# Side-chain replacements in a minibinder against a Massilia YcgL domain-containing protein

The target was a YcgL domain-containing protein from Massilia.

Target sequence: MLREIIELFVEPSRKARYLYLSEKSKRRPQLLDELLHDARDLRADRSRALDPTLSDPDQVLALMRQHGAGKTCHVFGRSSFDGEHADLRAALAEAVGRMREVIVYAREARVAFVEEHDGRQFILSMK

Starting binder: MSEEERYRGSPRYERKRELKRAFHQVNRQIEKFIEEHGGEDAEAAAALLRKLTALYRLTLAAL

In silico complex, binder last:
């Protein structure tokens, strides 16, 4: 699952590094730390920084649904849902606006919410 | 010397770094409250934390 996110949303010049880290489960913490510390390695053409005043999980949910997200997601990072297939609303309620370093990925729509170490928020999408 | 290298030595960068450090301390304390409590108190604290984080992000962008 993380491999898919890397393939779709990481800058081409950095992709090989993240794919290497994704090969072994023991490197998963390092992978997430490197990716989510400041999110600088995300593809600019597939990431949209959210307005700082967007702090409501339901607003993020609406944005993800506009991109085709369904009811479920896969979560990676500092979350009680880490590594799980979870309810999208519940995952966002925990993730949004809490500086948790987390990815909430709606796989069927290829859309994700990312919040990095310093609280910046992004929507990742194929458009 | 890149623009980023010049920027990292600036007073503006140092002010941002101090704000980040201070807010991370605040965030950790509020998150502990949320973990130690449940129900309506934790929900209210989480809602407040989201607003404080938004204010922090706006302040960083203005610096």
């Amino acid at each position: 699952m993380l491999r898919e996110i890397i393939e779709l949303f990481v800058e081409p010049s950095r992709k090989a590094r993240y794919l290497y880290l994704s090969e072994k489960s023991k490197r998963r913490p390092q992978l997430l730390d490197e990716l989510l510390h400041d999110a600088r390695d995300l593809r600019a053409d597939r990431s949209r920084a959210l307005d700082p005043t967007l702090s409501d999980p339901d607003q993020v949910l609406a944005l993800m649904r506009q991109h085709g997200a369904g009811k479920t997601c896969h979560v990676f990072g500092r979350s009680s849902f880490d590594g799980e297939h979870a309810d999208l609303r519940a995952a966002l309620a925990e993730a949004v606006g809490r500086m948790r370093e987390v990815i909430v990925y709606a796989r069927e729509a290829r859309v994700a919410f990312v919040e990095e170490h310093d609280g910046r928020q992004f929507i990742l999408s194929m458009k | 010397m890149s623009e980023e290298e010049r920027y990292r030595g600036s007073p503006r960068y140092e002010r941002k770094r101090e704000l980040k450090r201070a807010f991370h301390q605040v965030n950790r304390q509020i998150e502990k409250f949320i973990e130690e409590h449940g129900g309506e108190d934790a929900e209210a604290a989480a809602a407040l934390l989201r607003k404080l984080t938004a204010l922090y992000r706006l302040t960083l962008a203005a610096l």

None of these binders was made or assayed, so every structure and binding outcome below is a prediction.

## Step 1: R to Y at position 50

Given R to Y at position 50, in helix 3, the variant was expected to bind less well than the starting design. The arginine had rested against target P57 and G97 and hydrogen-bonded to the backbone of target A93, despite the nearby positive charge of target R98. The tyrosine variant could not be placed reliably, so losing arginine's reach to that backbone was only a possible cause. The starting design remained the current lead.

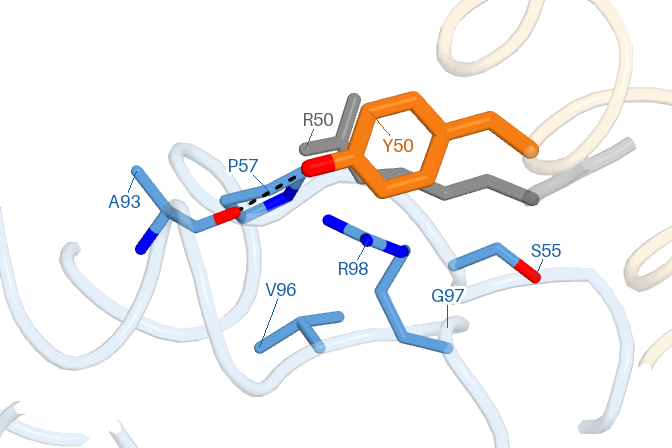
R to Y at position 50, with the old side chain gray, the new one orange, and target residues including P57, A93, G97 and R98 blue. Only one of the repeated predictions is pictured each time, with dashes for its possible hydrogen bonds; a bond that most other predictions lack is treated as absent in the text.

## Step 2: I to Q at position 34

Compared with the current lead, I to Q at position 34, in helix 2, was predicted to reduce affinity. The isoleucine had only grazed target R98, and glutamine gave no dependable binding geometry. So faint a contact explained little, though a hydrophobic residue here may have supported the binder's own fold. I34 stayed.

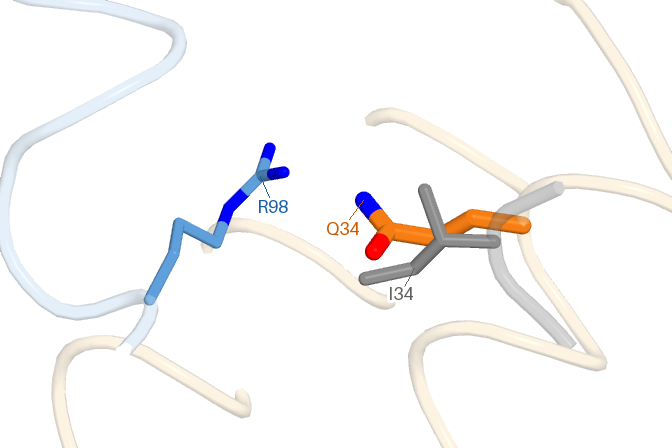
I to Q at position 34, shown with target R98.

## Step 3: L to V at position 58

Swapping L to V at position 58, in helix 3, left a stronger predicted binder. Like leucine, valine sat against P52 and T53 in a target loop. In addition, binder A54 now met target T53, and binder R57 gained a hydrogen bond to the backbone of target L54. The shorter side chain probably let the helix settle closer to the loop. This variant became the current lead.

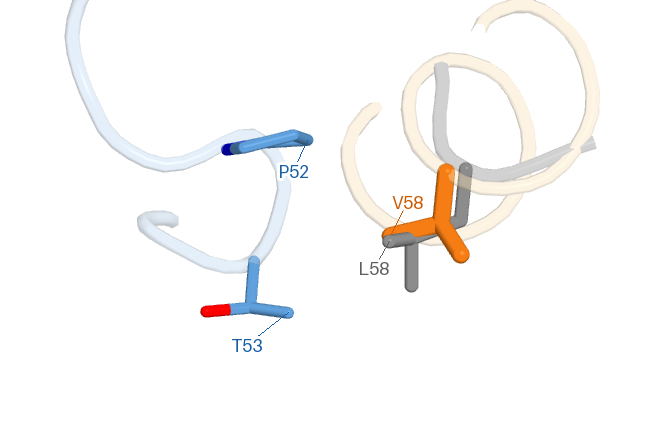
L to V at position 58, beside target P52 and T53.

## Step 4: T to R at position 53

In the model, T to R at position 53, in the binder's helix 3, made it hold the target less tightly. Threonine had touched target G97 and M99 and hydrogen-bonded to the G97 backbone. Arginine instead lay against target M99 and the like-charged R98.

Binder Y56 gained contact with target D118, and binder A61 with target P52, but the losses included the salt bridge from binder E31 to target R98. In this particular arrangement, charge repulsion may have outweighed the gains. The current lead was unchanged.

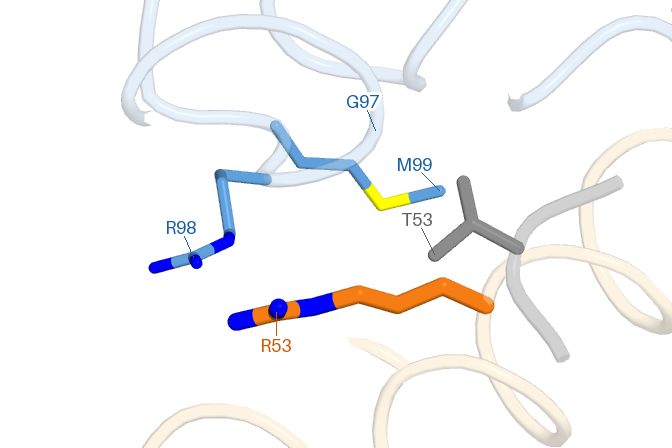
T to R at binder position 53, with target G97, R98 and M99.

## Step 5: V to K at position 58

With V to K at position 58, the variant was expected to fall short of the current lead in binding. Lysine kept the contact with target T53 but lost target P52. A long, charged side chain seemed a poorer match for the proline ring than compact, nonpolar valine, which was retained.

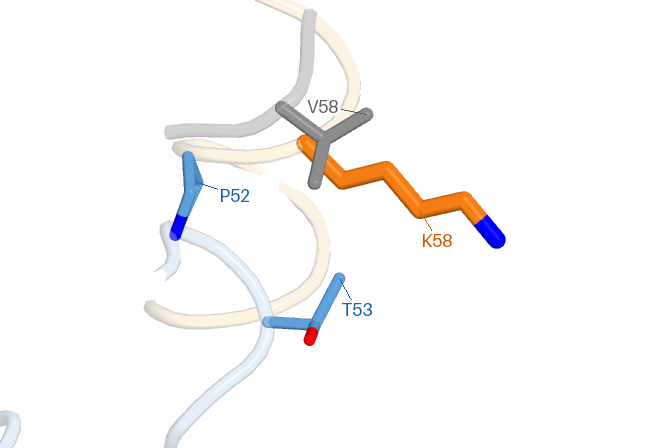
V to K at position 58, beside target P52 and T53.

## Step 6: F to W at position 23

The replacement of F to W at position 23, in helix 2, was predicted to reduce affinity sharply. Phenylalanine had made a hydrophobic contact with target M99. Tryptophan's larger ring system may not have fitted, although there was no trustworthy complex in which to check. F23 stayed.

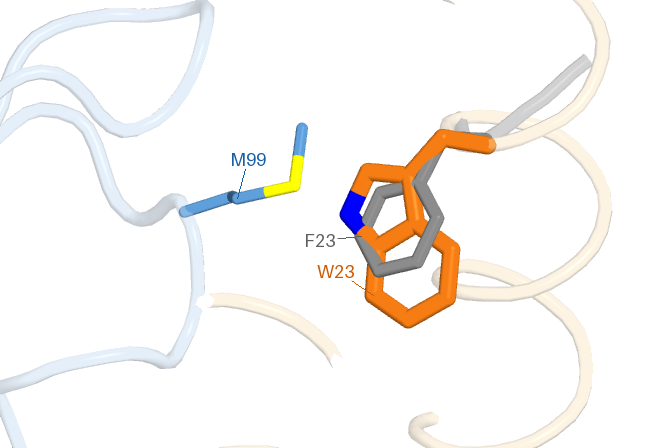
F to W at position 23, with target M99.

## Step 7: E to P at position 31

Changing E to P at position 31, in helix 2, left a far weaker predicted binder. Glutamate had formed salt bridges with target R98 and R100, and the proline variant had no reliable placement. Proline both removes the charge and tends to break helices, so either effect could have contributed. It was not carried forward.

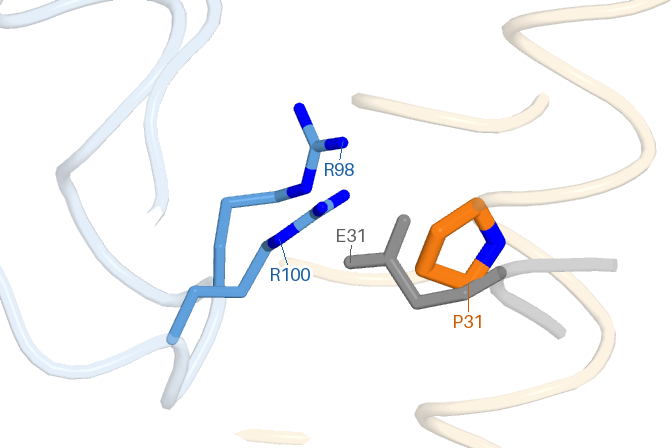
E to P at position 31, with target R98 and R100.

## Step 8: R to Q at position 8

As modelled, R to Q at position 8 left the binder's grip about the same. Neither side chain made lasting contact with the target from this loop, which probably explained why the charge mattered so little. The current lead kept R8.

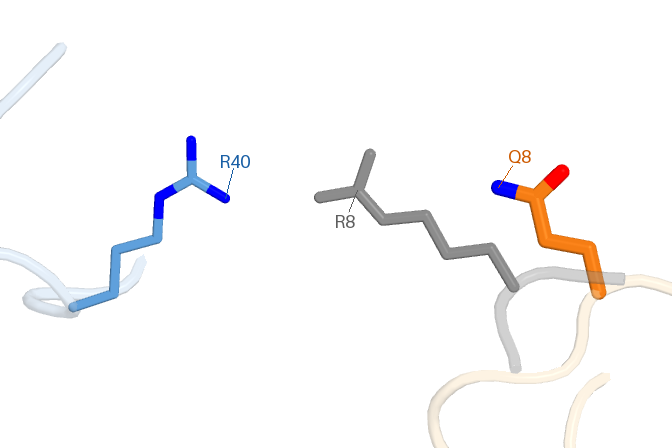
R to Q at position 8, shown with target R40.

## Step 9: H to Y at position 24

Given H to Y at position 24, in helix 2, binding was expected to fall below that of the current lead. Histidine had nestled against target M99 and H117, hydrogen-bonding to the H117 backbone and to target D118. Tyrosine held no stable contact, and binder Y56 lost its hydrogen bond to the backbone of target D118. The longer ring apparently could not reproduce histidine's polar geometry, and H24 stayed.

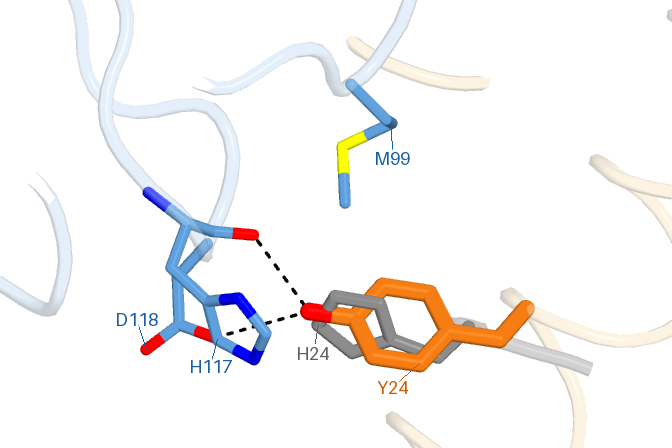
H to Y at position 24, with target M99, H117 and D118.

## Step 10: Y to N at position 56

Relative to the current lead, Y to N at position 56, in helix 3, was predicted to lower affinity. Tyrosine had leaned on target M99 while hydrogen-bonding to the backbone of target D118. Asparagine only brushed the methionine, and binder F23 lost contact with it too. The small amide was probably too short for either role, and Y56 was kept.

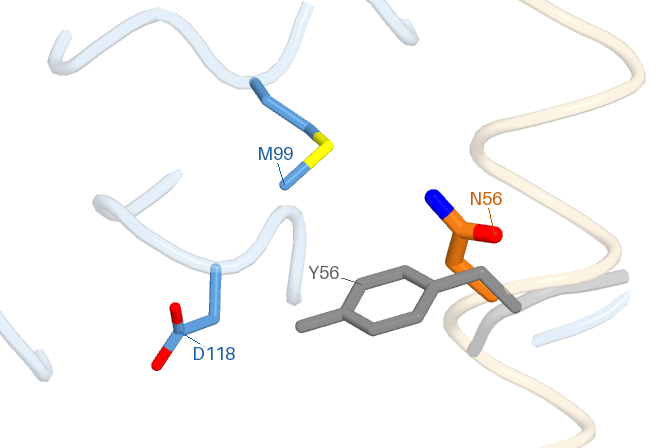
Y to N at position 56, with target M99 and D118.

## Step 11: H to K at position 24

Swapping H to K at position 24 produced a weaker predicted binder. Lysine still touched target M99, hydrogen-bonded to target H117 and formed a salt bridge with target D118, so its own contacts did not readily explain the drop. As with tyrosine here, binder Y56 lost its bond to the target D118 backbone, suggesting that histidine helped position its neighbours. H24 again stayed.

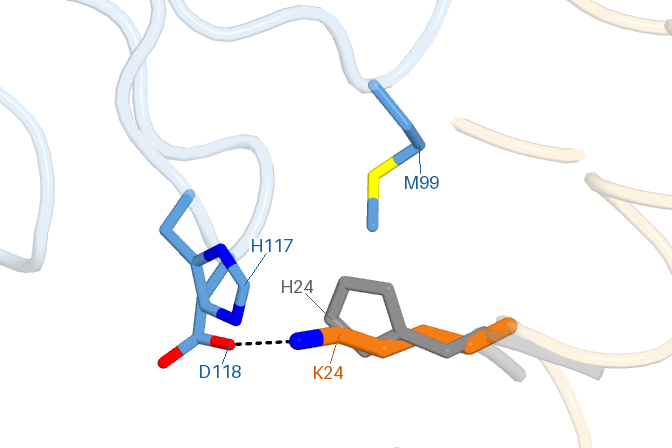
H to K at position 24, with target M99, H117 and D118.

## Step 12: N to V at position 27

In the prediction, N to V at position 27, in helix 2, tightened the binder's hold on the target. Both residues lay against target M99, so the likely difference was chemical. Valine offered the methionine a nonpolar surface, whereas asparagine's amide is costly to bury without a hydrogen-bond partner. The variant, carrying V27 and V58, became the current lead.

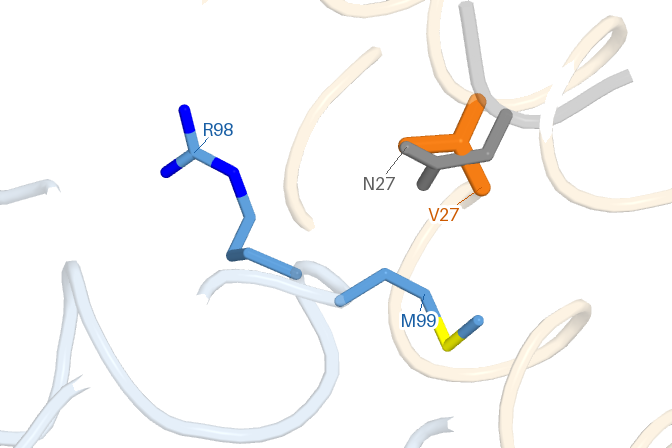
N to V at position 27, with target R98 and M99.

## Step 13: V to L at position 58

With V to L at position 58, restoring the starting residue, the variant was expected to bind less well than the current lead. Leucine touched target T53 but this time missed target P52. That agreed with the earlier hints that this loop suited a compact side chain, and V58 remained.

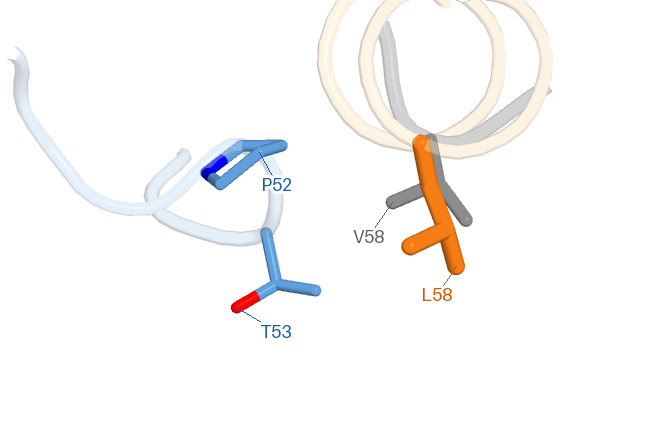
V to L at position 58, beside target P52 and T53.

## Step 14: S to E at position 2

Compared with the current lead, S to E at position 2 was predicted to roughly preserve affinity. The position lay in a loop at the binder's N terminus, where neither residue engaged the target consistently. The replacement was not kept.

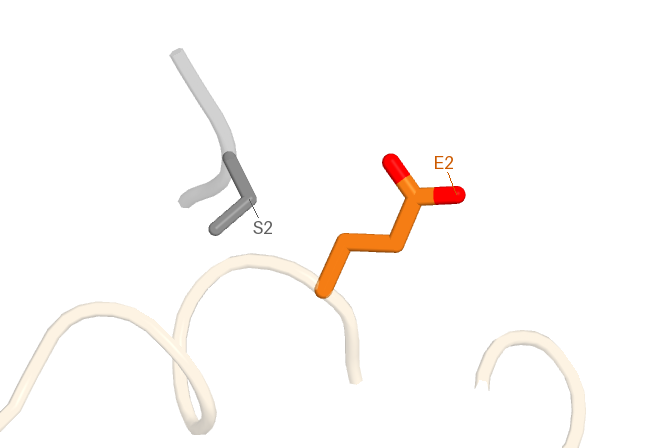
S to E at position 2, with the old binder laid onto the new pose and no target residue near enough to draw.

## Step 15: L to Y at position 49

Changing L to Y at position 49, in helix 3, left a much weaker predicted binder. Leucine had rested on target R98, whose side chain has a nonpolar stem as well as a charged tip. Tyrosine may have crowded that spot, but no convincing complex emerged to show it. L49 stayed.

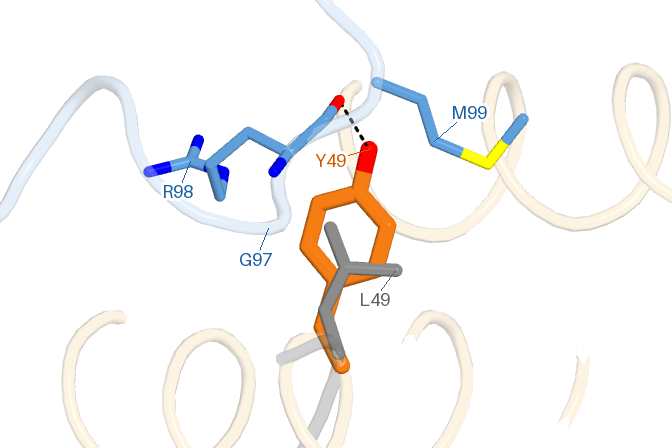
L to Y at position 49, with target G97, R98 and M99.

## Step 16: T to R at position 53

Applied to the current lead, T to R at binder position 53 strengthened the modelled grip. Arginine gave up threonine's hydrogen bond to target G97 but stayed against G97 and M99. It also reached target G119 and Q121, hydrogen-bonding to Q121 and to the backbone of target P52, L54 and G119. Backbone carbonyls are good partners for arginine's donor-rich tip, which plausibly drove the gain.

Elsewhere, binder A46 met target R98, binder R50 bonded to the target V96 backbone, and binder Y56 switched from the backbone of target D118 to its side chain. Binder H24 lost target M99 and its bond to the target H117 backbone.

The same replacement had fared worse in step 4, and the only sequence difference was binder V27. Valine there seemingly favored an arrangement in which the arginine pointed away from target R98. This variant became the current lead.

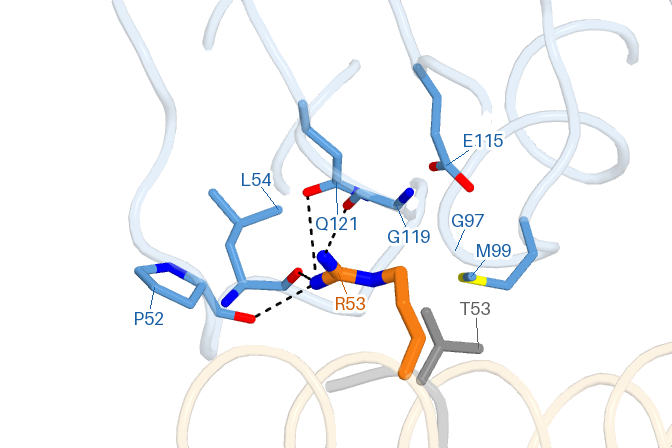
T to R at binder position 53, with target residues including P52, L54, G97, M99, G119 and Q121.

## Step 17: E to D at position 31

Given E to D at position 31, the variant was expected to bind about as well as the current lead. Aspartate kept the salt bridges to target R98 and R100, although binder A46 lost contact with R98. Negative charge appeared to matter more than length here. The current lead retained E31.

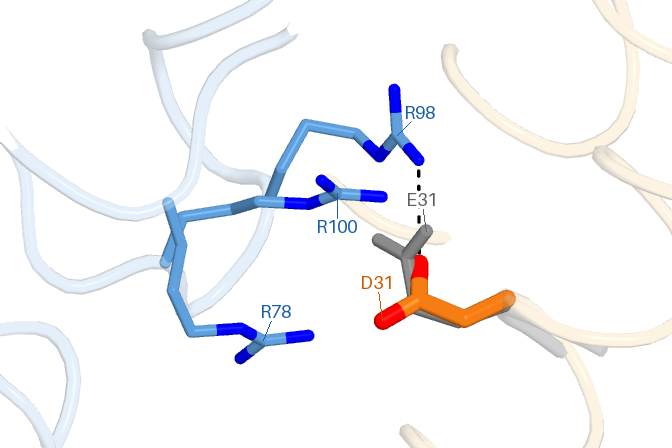
E to D at position 31, with target R78, R98 and R100.

## Step 18: R to Y at position 53

Against the current lead, R to Y at position 53 was predicted to cut affinity severely. Tyrosine covered much the same surface, added target S55 and still hydrogen-bonded to target G119 and Q121, but it lost the backbone bonds to target P52 and L54.

Binder H24 and Y56 recovered earlier contacts, while binder L49 left target R98 and binder R50 lost its bond to target A93. A rigid ring with a lone hydroxyl probably could not bridge the site as arginine had. R53 stayed.

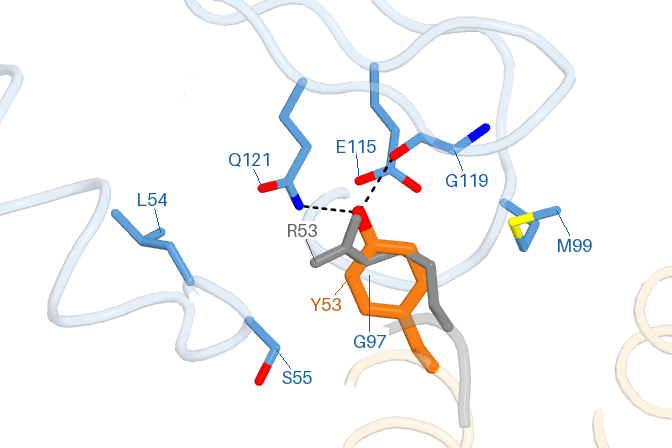
R to Y at position 53, with target residues including L54, S55, M99, G119 and Q121.

## Step 19: I to K at position 34

Swapping I to K at position 34 gave a far weaker predicted binder. Lysine lost isoleucine's light touch on target R98, and the binder shifted on the target. Binder R53 and R57 found new contacts, but binder V27 left target M99 and binder E31 lost its salt bridges to target R98 and R100. As with glutamine, a polar residue may have disturbed the binder's packing, with positive charge near those arginines perhaps adding to the cost. I34 was kept.

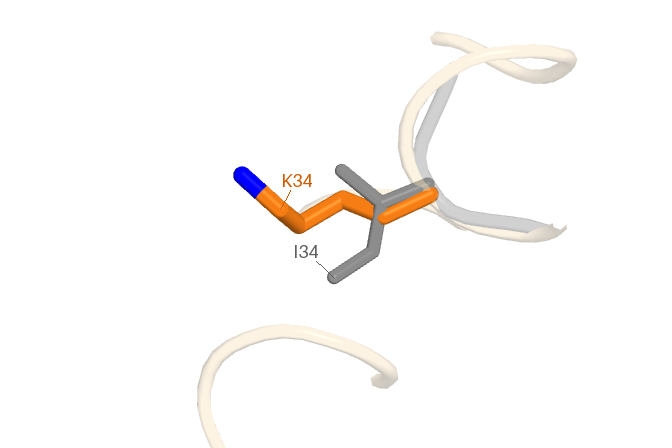
I to K at position 34, with the old binder laid onto the new pose and no target residue near enough to draw.

## The resulting design

The best design was the one from step 16, combining N to V at position 27, T to R at position 53 and L to V at position 58. It was predicted to bind far better than the start, with a confidently modelled interface.

Final binder: MSEEERYRGSPRYERKRELKRAFHQVVRQIEKFIEEHGGEDAEAAAALLRKLRALYRVTLAAL

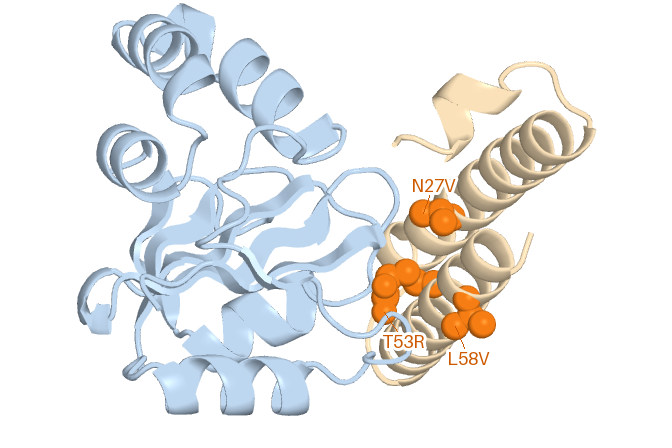
The whole final complex, with the target pale blue, the binder pale orange and the side chains that differ from the start as orange spheres.

## What this target wants from a binder

The predictions favored a nonpolar surround for target M99, supplied by binder F23, V27 and Y56 across helices 2 and 3. They also favored compact valine at binder position 58, against target P52, and leucine at position 49, against target R98. Isoleucine at binder position 34 was preferred despite making little contact.

On the polar side, they favored an acid, E or D, at binder position 31 facing target R98 and R100. Binder H24 and Y56 hydrogen-bonded to target D118, which also formed salt bridges with binder K20 and R57, though neither of those was varied. Arginines at binder positions 50 and 53 suited the target's exposed backbone, but R53 helped only once V27 was present.

The replacements to avoid, by these predictions, were bulkier aromatics at binder positions 23, 24 and 49, tyrosine in place of R50 or R53, lysine at 24, proline at 31, polar residues at 34, a short amide at 56 and longer side chains at 58.